A tryptophan sits on a beta strand of a cold-shock domain (CSD) protein from Nocardia, with a tyrosine and two phenylalanines nearby. This aromatic patch is the site for a 74-residue helical minibinder.

Target sequence: MPVDDKLPGWQRGQVTWFNAEKGFGYLTSASGDAVFVDYRTIDMPGYKTLSPGQTVVFTVTHTSGGPEATQVLPYPHAGDES

Starting binder: SNPLLEELSEEELRAIKIEALKEPIKMLQARIDKIEAGEDEEAEGLSDEEKEALKKTLKRNKKAFSKLLKKLQA

Backbone model:
């Protein structure tokens, strides 16, 4: 089943920066929040990486160091027809 | 987390986030600067009003990253 920002707990964002060698980076949520992302939360086959400007959907938890993504999916079903 | 992040103390992870936050701030500012200079390809064809709205959004996003950076450095 496709996951998108209409499911409870999921929201849309964009990748702002990601270091593929170190395996972490930051998203900007649709509401404008900075969210830390770690490669292990990226749910995709193969090499787990993200590109700046890439649209994702994600779940989040709040930590003392700010919001952190708990699951991140590329957003392939939204706008696939492009 | 990747193996390096899993072995880190809270303090070490905070230091990593502080350094990493500088990159999105730099990228957002660089894009704002390109739009102001008329050099941003994705802004080509936008009206002046649309360019201002885009810059406002980028500045808001940059402010959110800067605020988090300041919080972590405190």
């Amino acid at each position: 089943m496709p996951v998108d920002d209409k499911l409870p707990g999921w929201q849309r964002g964009q990748v702002t920066w990601f270091n593929a060698e170190k395996g972490f980076g930051y998203l900007t949520s649709a509401s404008g929040d900075a969210v830390f992302v770690d490669y292990r939360t990226i749910d995709m086959p193969g090499y787990k990486t993200l590109s700046p400007g890439q649209t994702v959907v994600f779940t989040v938890t709040h930590t003392s160091g700010g919001p952190e993504a708990t699951q991140v999916l590329p957003y392939p079903h939204a706008g696939d027809e492009s | 987390s990747n193996p390096l992040l899993e072995e880190l103390s809270e303090e070490e992870l905070r230091a990593i986030k502080i350094e990493a936050l500088k990159e999105p701030i730099k990228m957002l500012q660089a894009r704002i600067d390109k739009i102001e200079a008329g050099e941003d390809e994705e802004a080509e064809g936008l009206s002046d009003e649309e360019k201002e709205a885009l810059k406002k959004t980028l500045k808001r996003n940059k402010k959110a990253f800067s605020k988090l950076l300041k919080k972590l450095q405190a």

The binder's first helix lies across the target's Trp17, Phe24, Tyr26 and Phe36, while its second helix reaches Thr28 and Ala34. Each step makes one edit to the parent sequence, meaning the best design so far. All structures and effects on binding here come from computation, not experiment.

The first step is A64N, on the second helix, and predicted affinity rises. The binder's alanine only grazes the target's Gly32, whereas asparagine rests against it and forms a hydrogen bond to its backbone. Glycine leaves the main chain exposed, which probably suits a short polar side chain. Asn64 joins the parent sequence.

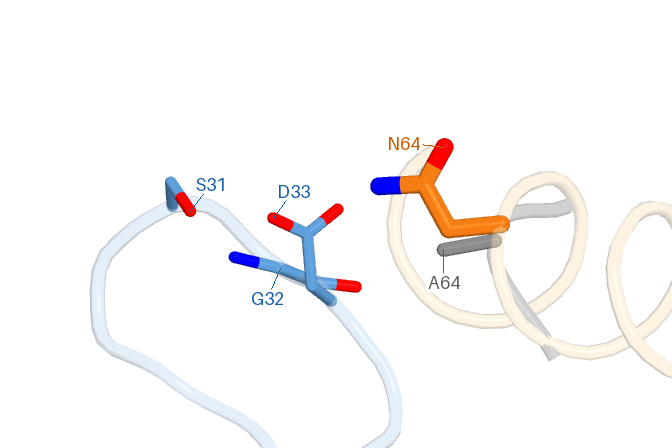
A64N beside the target's Ser31, Gly32 and Asp33, with the old side chain in gray, the new one in orange and target residues in blue. In every panel, a dashed line is a polar contact in that particular model; only those that persist from model to model count as bonds in the text.

With A20I, predicted binding is weaker. The binder's Ala20 nestles among the target's Trp17, Phe24 and Tyr26. Isoleucine keeps the latter two and reaches Asn19 and Gly25, but loses the tryptophan. The space between these rings seems better suited to a methyl group, so alanine stays.

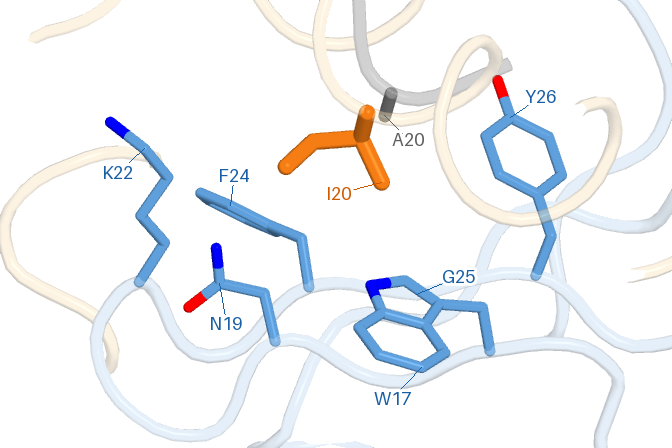
A20I with the target's Trp17, Asn19, Phe24 and Tyr26.

One helical turn along, P24V brings a predicted loss. Valine touches the target's Thr16 and Trp17 just as proline does, but other contacts slip: the binder's Ala20 leaves the target's Phe24, and the binder's Glu23 leaves Trp17. A branched side chain may change how the helix sits on the sheet.

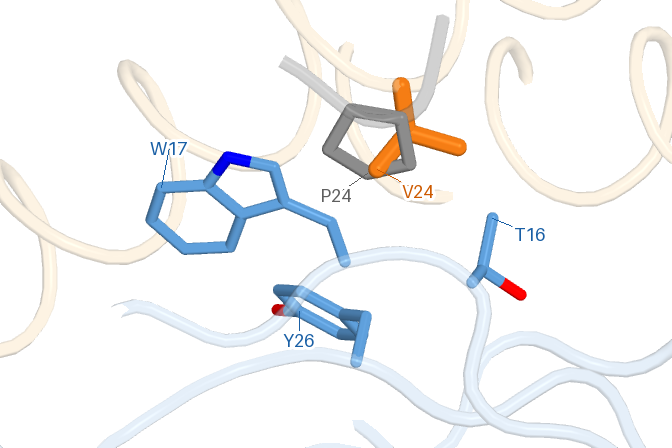
P24V near the target's Thr16, Trp17 and Tyr26.

L21V is predicted to be neutral. Either side chain leans on the target's Tyr26, and with the shorter valine the binder's Lys17, Pro24 and Leu68 also meet that tyrosine. These additions bring no clear advantage, and the parent sequence keeps leucine.

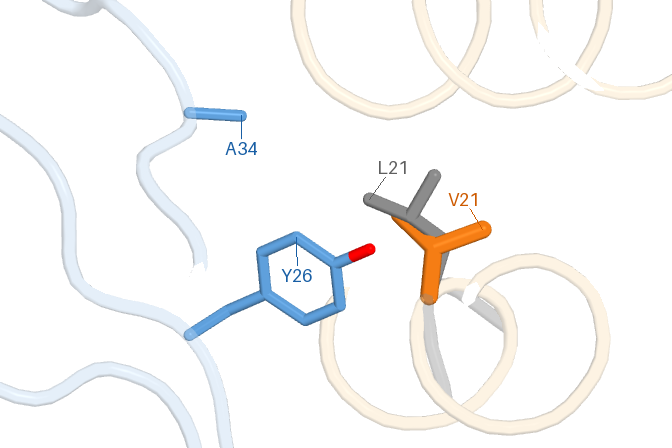
L21V next to the target's Tyr26 and Ala34.

Back on the second helix, F65H is computed to be favorable. The binder's phenylalanine spans the target's Thr16, Tyr26, Thr28 and Ala34. Histidine touches only Thr28 and Ala34, but adds a hydrogen bond to Thr28, so a smaller, polar ring plausibly matches this partly polar surface better.

Elsewhere, the binder's Lys17 gains a backbone hydrogen bond with the target's Tyr26, and the binder's Pro24 settles against the same residue, while Asn64 loses its bond to the target's Gly32. His65 is carried forward alongside Asn64.

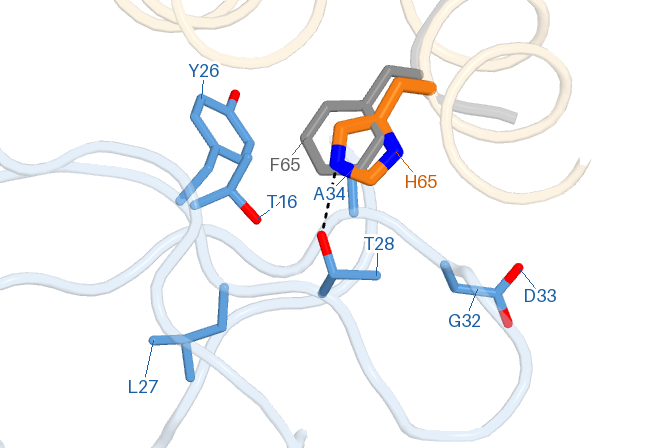
F65H among the target's Thr16, Tyr26, Thr28 and Ala34.

P24S leaves predicted affinity about where it was. Serine gives up proline's packing against the target's Thr16, Trp17 and Tyr26 and makes a hydrogen bond to Trp17 instead. The trade appears even, suggesting that a small polar residue also fits here. Proline remains in the parent sequence.

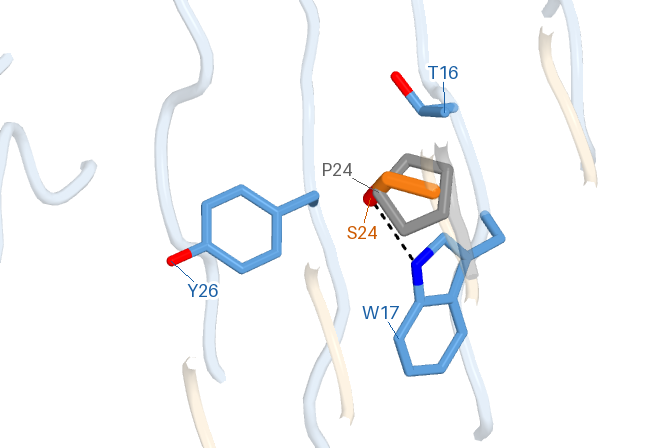
P24S with the target's Thr16, Trp17 and Tyr26.

Next comes E23V, and predicted affinity falls. The binder's glutamate lies against the target's Trp17, and so does valine. The binder's Lys17 loses its packing against the target's Glu68, but the contacts say little else about the drop. Making this neighbor of the tryptophan hydrophobic is evidently not enough.

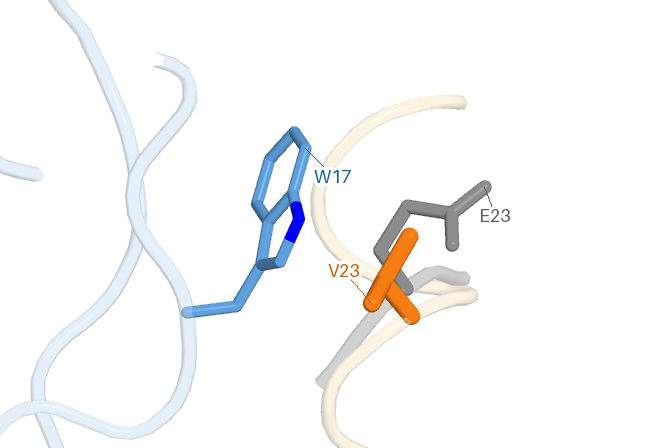
E23V against the target's Trp17.

P24F is predicted to be strongly deleterious. Where proline fits against the target's Thr16, Trp17 and Tyr26, the phenylalanine variant has no reliable bound arrangement. The likely problem is size: compact proline and serine are accommodated, valine does less well, and a whole aromatic ring may hold the helix off the surface.

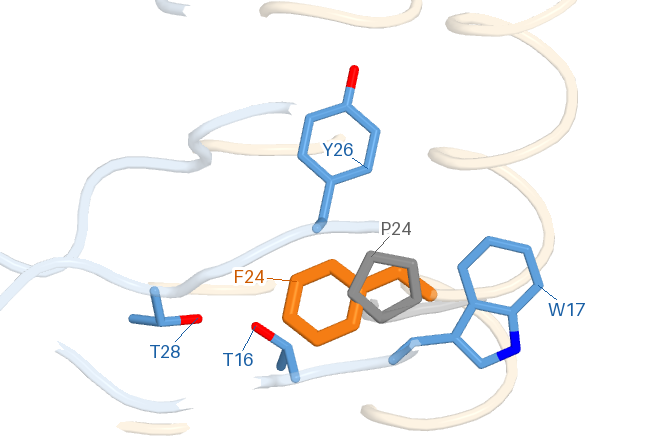
P24F beside the target's Thr16, Trp17, Tyr26 and Thr28.

With K17M, predicted binding is much weaker. The binder's lysine rests on the target's Phe36 and Gly65 and forms a salt bridge with Glu68, in addition to its backbone hydrogen bond with Tyr26. Methionine offers a similarly long chain without the charge, and the complex can no longer be modelled with confidence. That points to the charged tip as an important part of the fit.

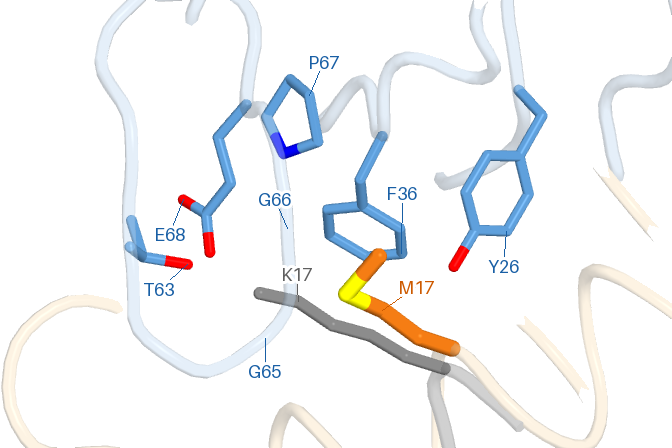
K17M, laid onto the earlier design's pose, with the target's Tyr26, Phe36, Gly65 and Glu68.

L21F produces a large predicted loss. Leucine's contact is with the target's Tyr26, and although a ring might seem a natural partner for tyrosine, no trustworthy placement emerges for this variant. Since valine is tolerated here, the position probably has room for an aliphatic side chain but not for a bulky, rigid ring.

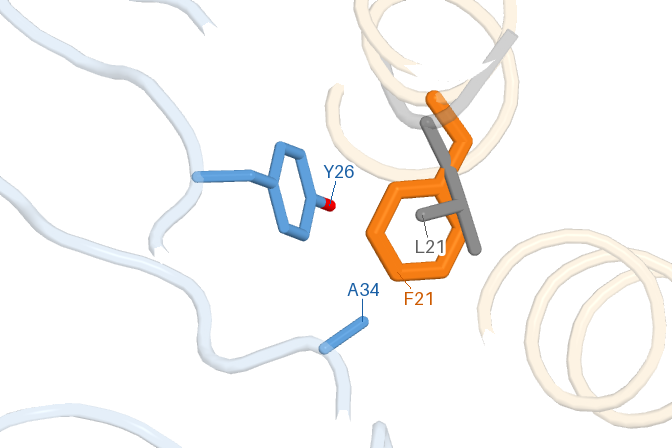
L21F near the target's Tyr26 and Ala34.

On the second helix, N61T is computed to be highly unfavorable. The binder's asparagine touches the target's Thr28 and Gly32, while threonine keeps only Thr28. The binder's Asn64 also loses a hydrogen bond that it makes in the parent sequence to the backbone of the target's Ser31. Farther away, the salt bridge between the binder's Glu6 and the target's Arg40 disappears. Such scattered losses suggest that the whole binder shifts.

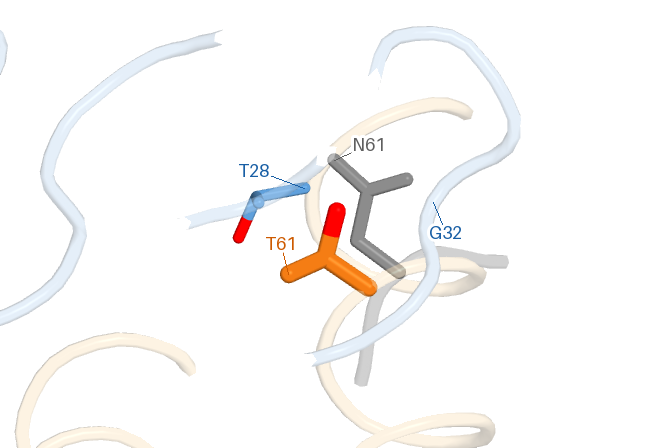
N61T with the target's Thr28 and Gly32.

L72V makes little difference to predicted binding. Both side chains touch Gly65 in a target loop. The binder's Arg14 gains contacts with that loop, including a hydrogen bond to the backbone of Ser64, while the binder's Lys17 loses some packing. The changes may cancel, and leucine is retained.

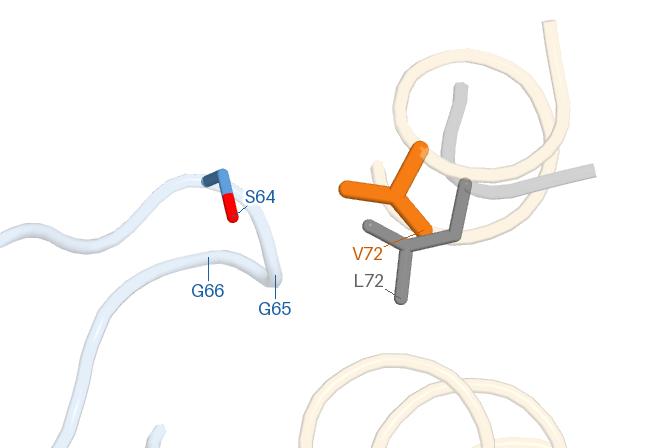
L72V by the target's Ser64, Gly65 and Gly66.

Predicted affinity falls sharply with E23G. Without a side chain, this binder position hardly reaches the target's Trp17. The salt bridge to the target's Arg40 and the backbone hydrogen bond with Tyr26 also go, despite new contacts elsewhere. Glycine probably costs both coverage of the tryptophan and stability of the helix.

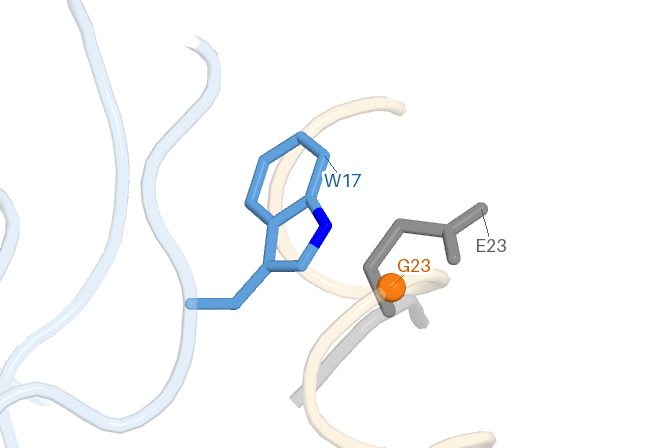
E23G opposite the target's Trp17.

E23L is also a large predicted loss. Leucine touches the target's Trp17 as glutamate does. The binder's Arg60 gains a hydrogen bond to the backbone of the target's Ser31, and its Lys17 loses contact with the target's Gly65. These modest changes do not account for so big a drop, and leucine is normally comfortable in a helix.

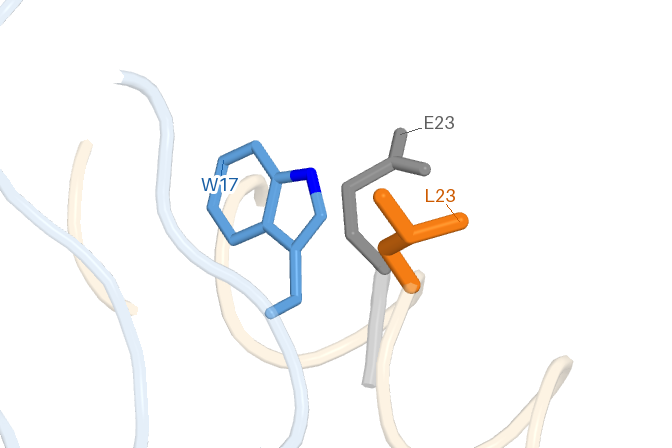
E23L alongside the target's Trp17.

For E23D, predicted binding is weaker. Aspartate preserves the charge, stays against the target's Trp17 and even adds a hydrogen bond to it. However, the binder's Ala20 loses that tryptophan, and the binder's Lys17 loses its backbone bond with the target's Tyr26. The shorter side chain may gain its bond at the expense of its neighbors' fit. Glutamate stays.

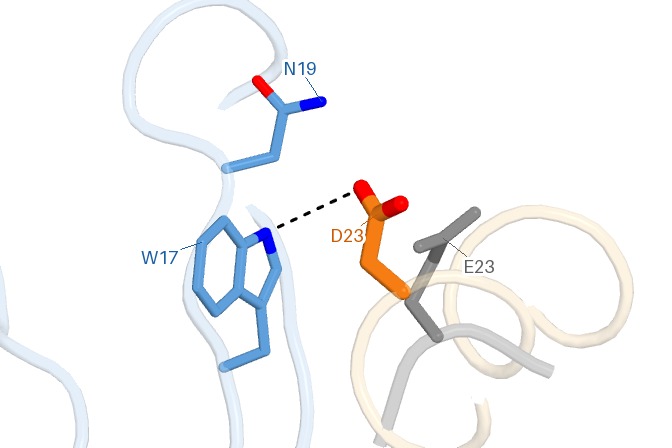
E23D with the target's Trp17 and Asn19.

M27V yields a predicted gain. The binder's methionine stretches to the target's Trp17 and Pro52, whereas valine sits against Thr16. A compact side chain may settle there more easily than a long, flexible one, though the contacts alone do not establish why. Val27 enters the parent sequence with Asn64 and His65.

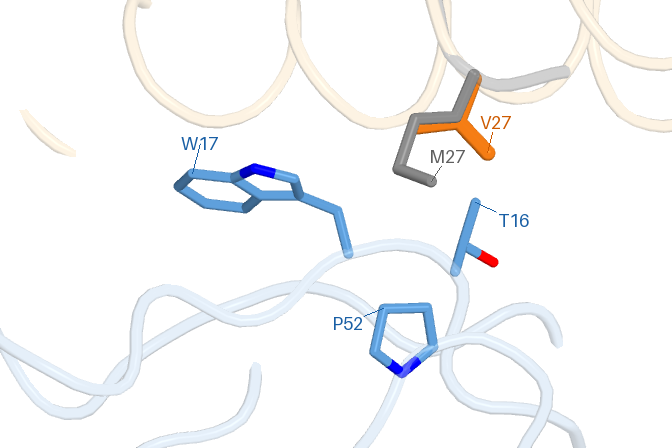
M27V among the target's Thr16, Trp17 and Pro52.

On this new parent sequence, E23M is predicted to be neutral. Methionine lies on the target's Trp17 just as glutamate does, so a negative charge appears dispensable, at least with Val27 present. Both residues have a long, flexible stem that is unbranched near the backbone, a feature that valine, glycine, leucine and aspartate all lack. Shape may therefore be what matters. The edit is not carried forward.

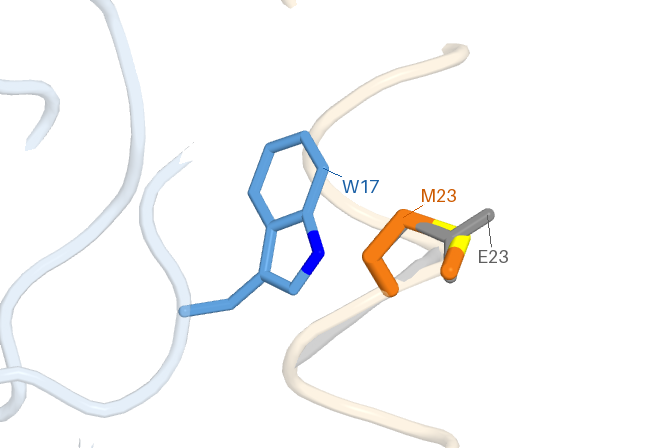
E23M against the target's Trp17.

With I16W, predicted affinity falls. Isoleucine and tryptophan both rest on the target's Phe24, so the larger ring finds no new partner, and the binder's Ala20 loses contact with the target's Tyr26. The extra bulk may lift the helix a little. Isoleucine is kept.

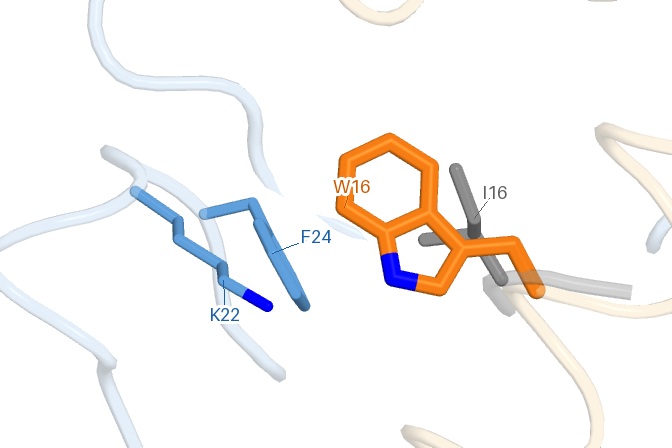
I16W beside the target's Lys22 and Phe24.

The best design overall combines A64N, F65H and M27V. Its predicted binding is much stronger than that of the starting binder, and its interface is modelled with confidence.

Final binder: SNPLLEELSEEELRAIKIEALKEPIKVLQARIDKIEAGEDEEAEGLSDEEKEALKKTLKRNKKNHSKLLKKLQA

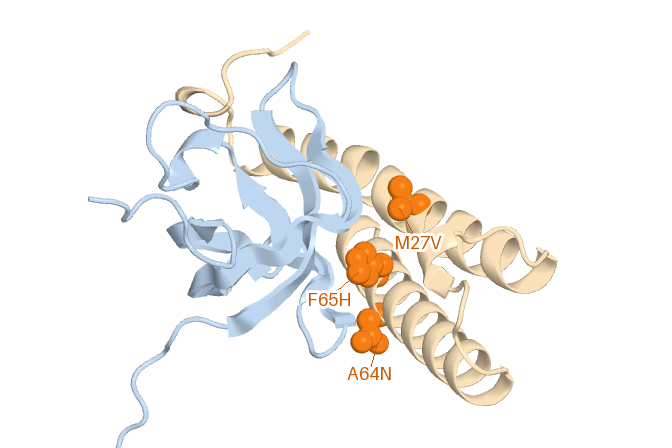
The final complex, with the target in pale blue, the binder in pale orange and side chains that differ from the start as orange spheres.

For this target, the predictions favor a first helix that lies close to the aromatic patch and presents modest side chains to it. That means alanine at binder position 20, between the target's Trp17, Phe24 and Tyr26, and proline or serine at binder position 24. Aliphatic residues suit the surrounding binder positions: isoleucine at 16, leucine or valine at 21, and valine at 27. Binder position 23 does best with a long, flexible glutamate or methionine against the target's Trp17, and binder position 17 with a lysine that crosses the target's Phe36 to pair with Glu68.

On the second helix, the predictions favor polar residues facing the target's Thr28 and the turn around Ser31 and Gly32: asparagine at binder positions 61 and 64, and histidine at 65. Binder position 72 accepts leucine or valine.

The binder changes they disfavor are large rings at positions 16, 21 and 24, isoleucine at 20, valine at 24, short or early-branching residues at 23, loss of the charge at 17, and threonine at 61. Although the site is rich in aromatic rings, the modelled gains come from a compact side chain beside the patch and hydrogen-bonding groups along its edge.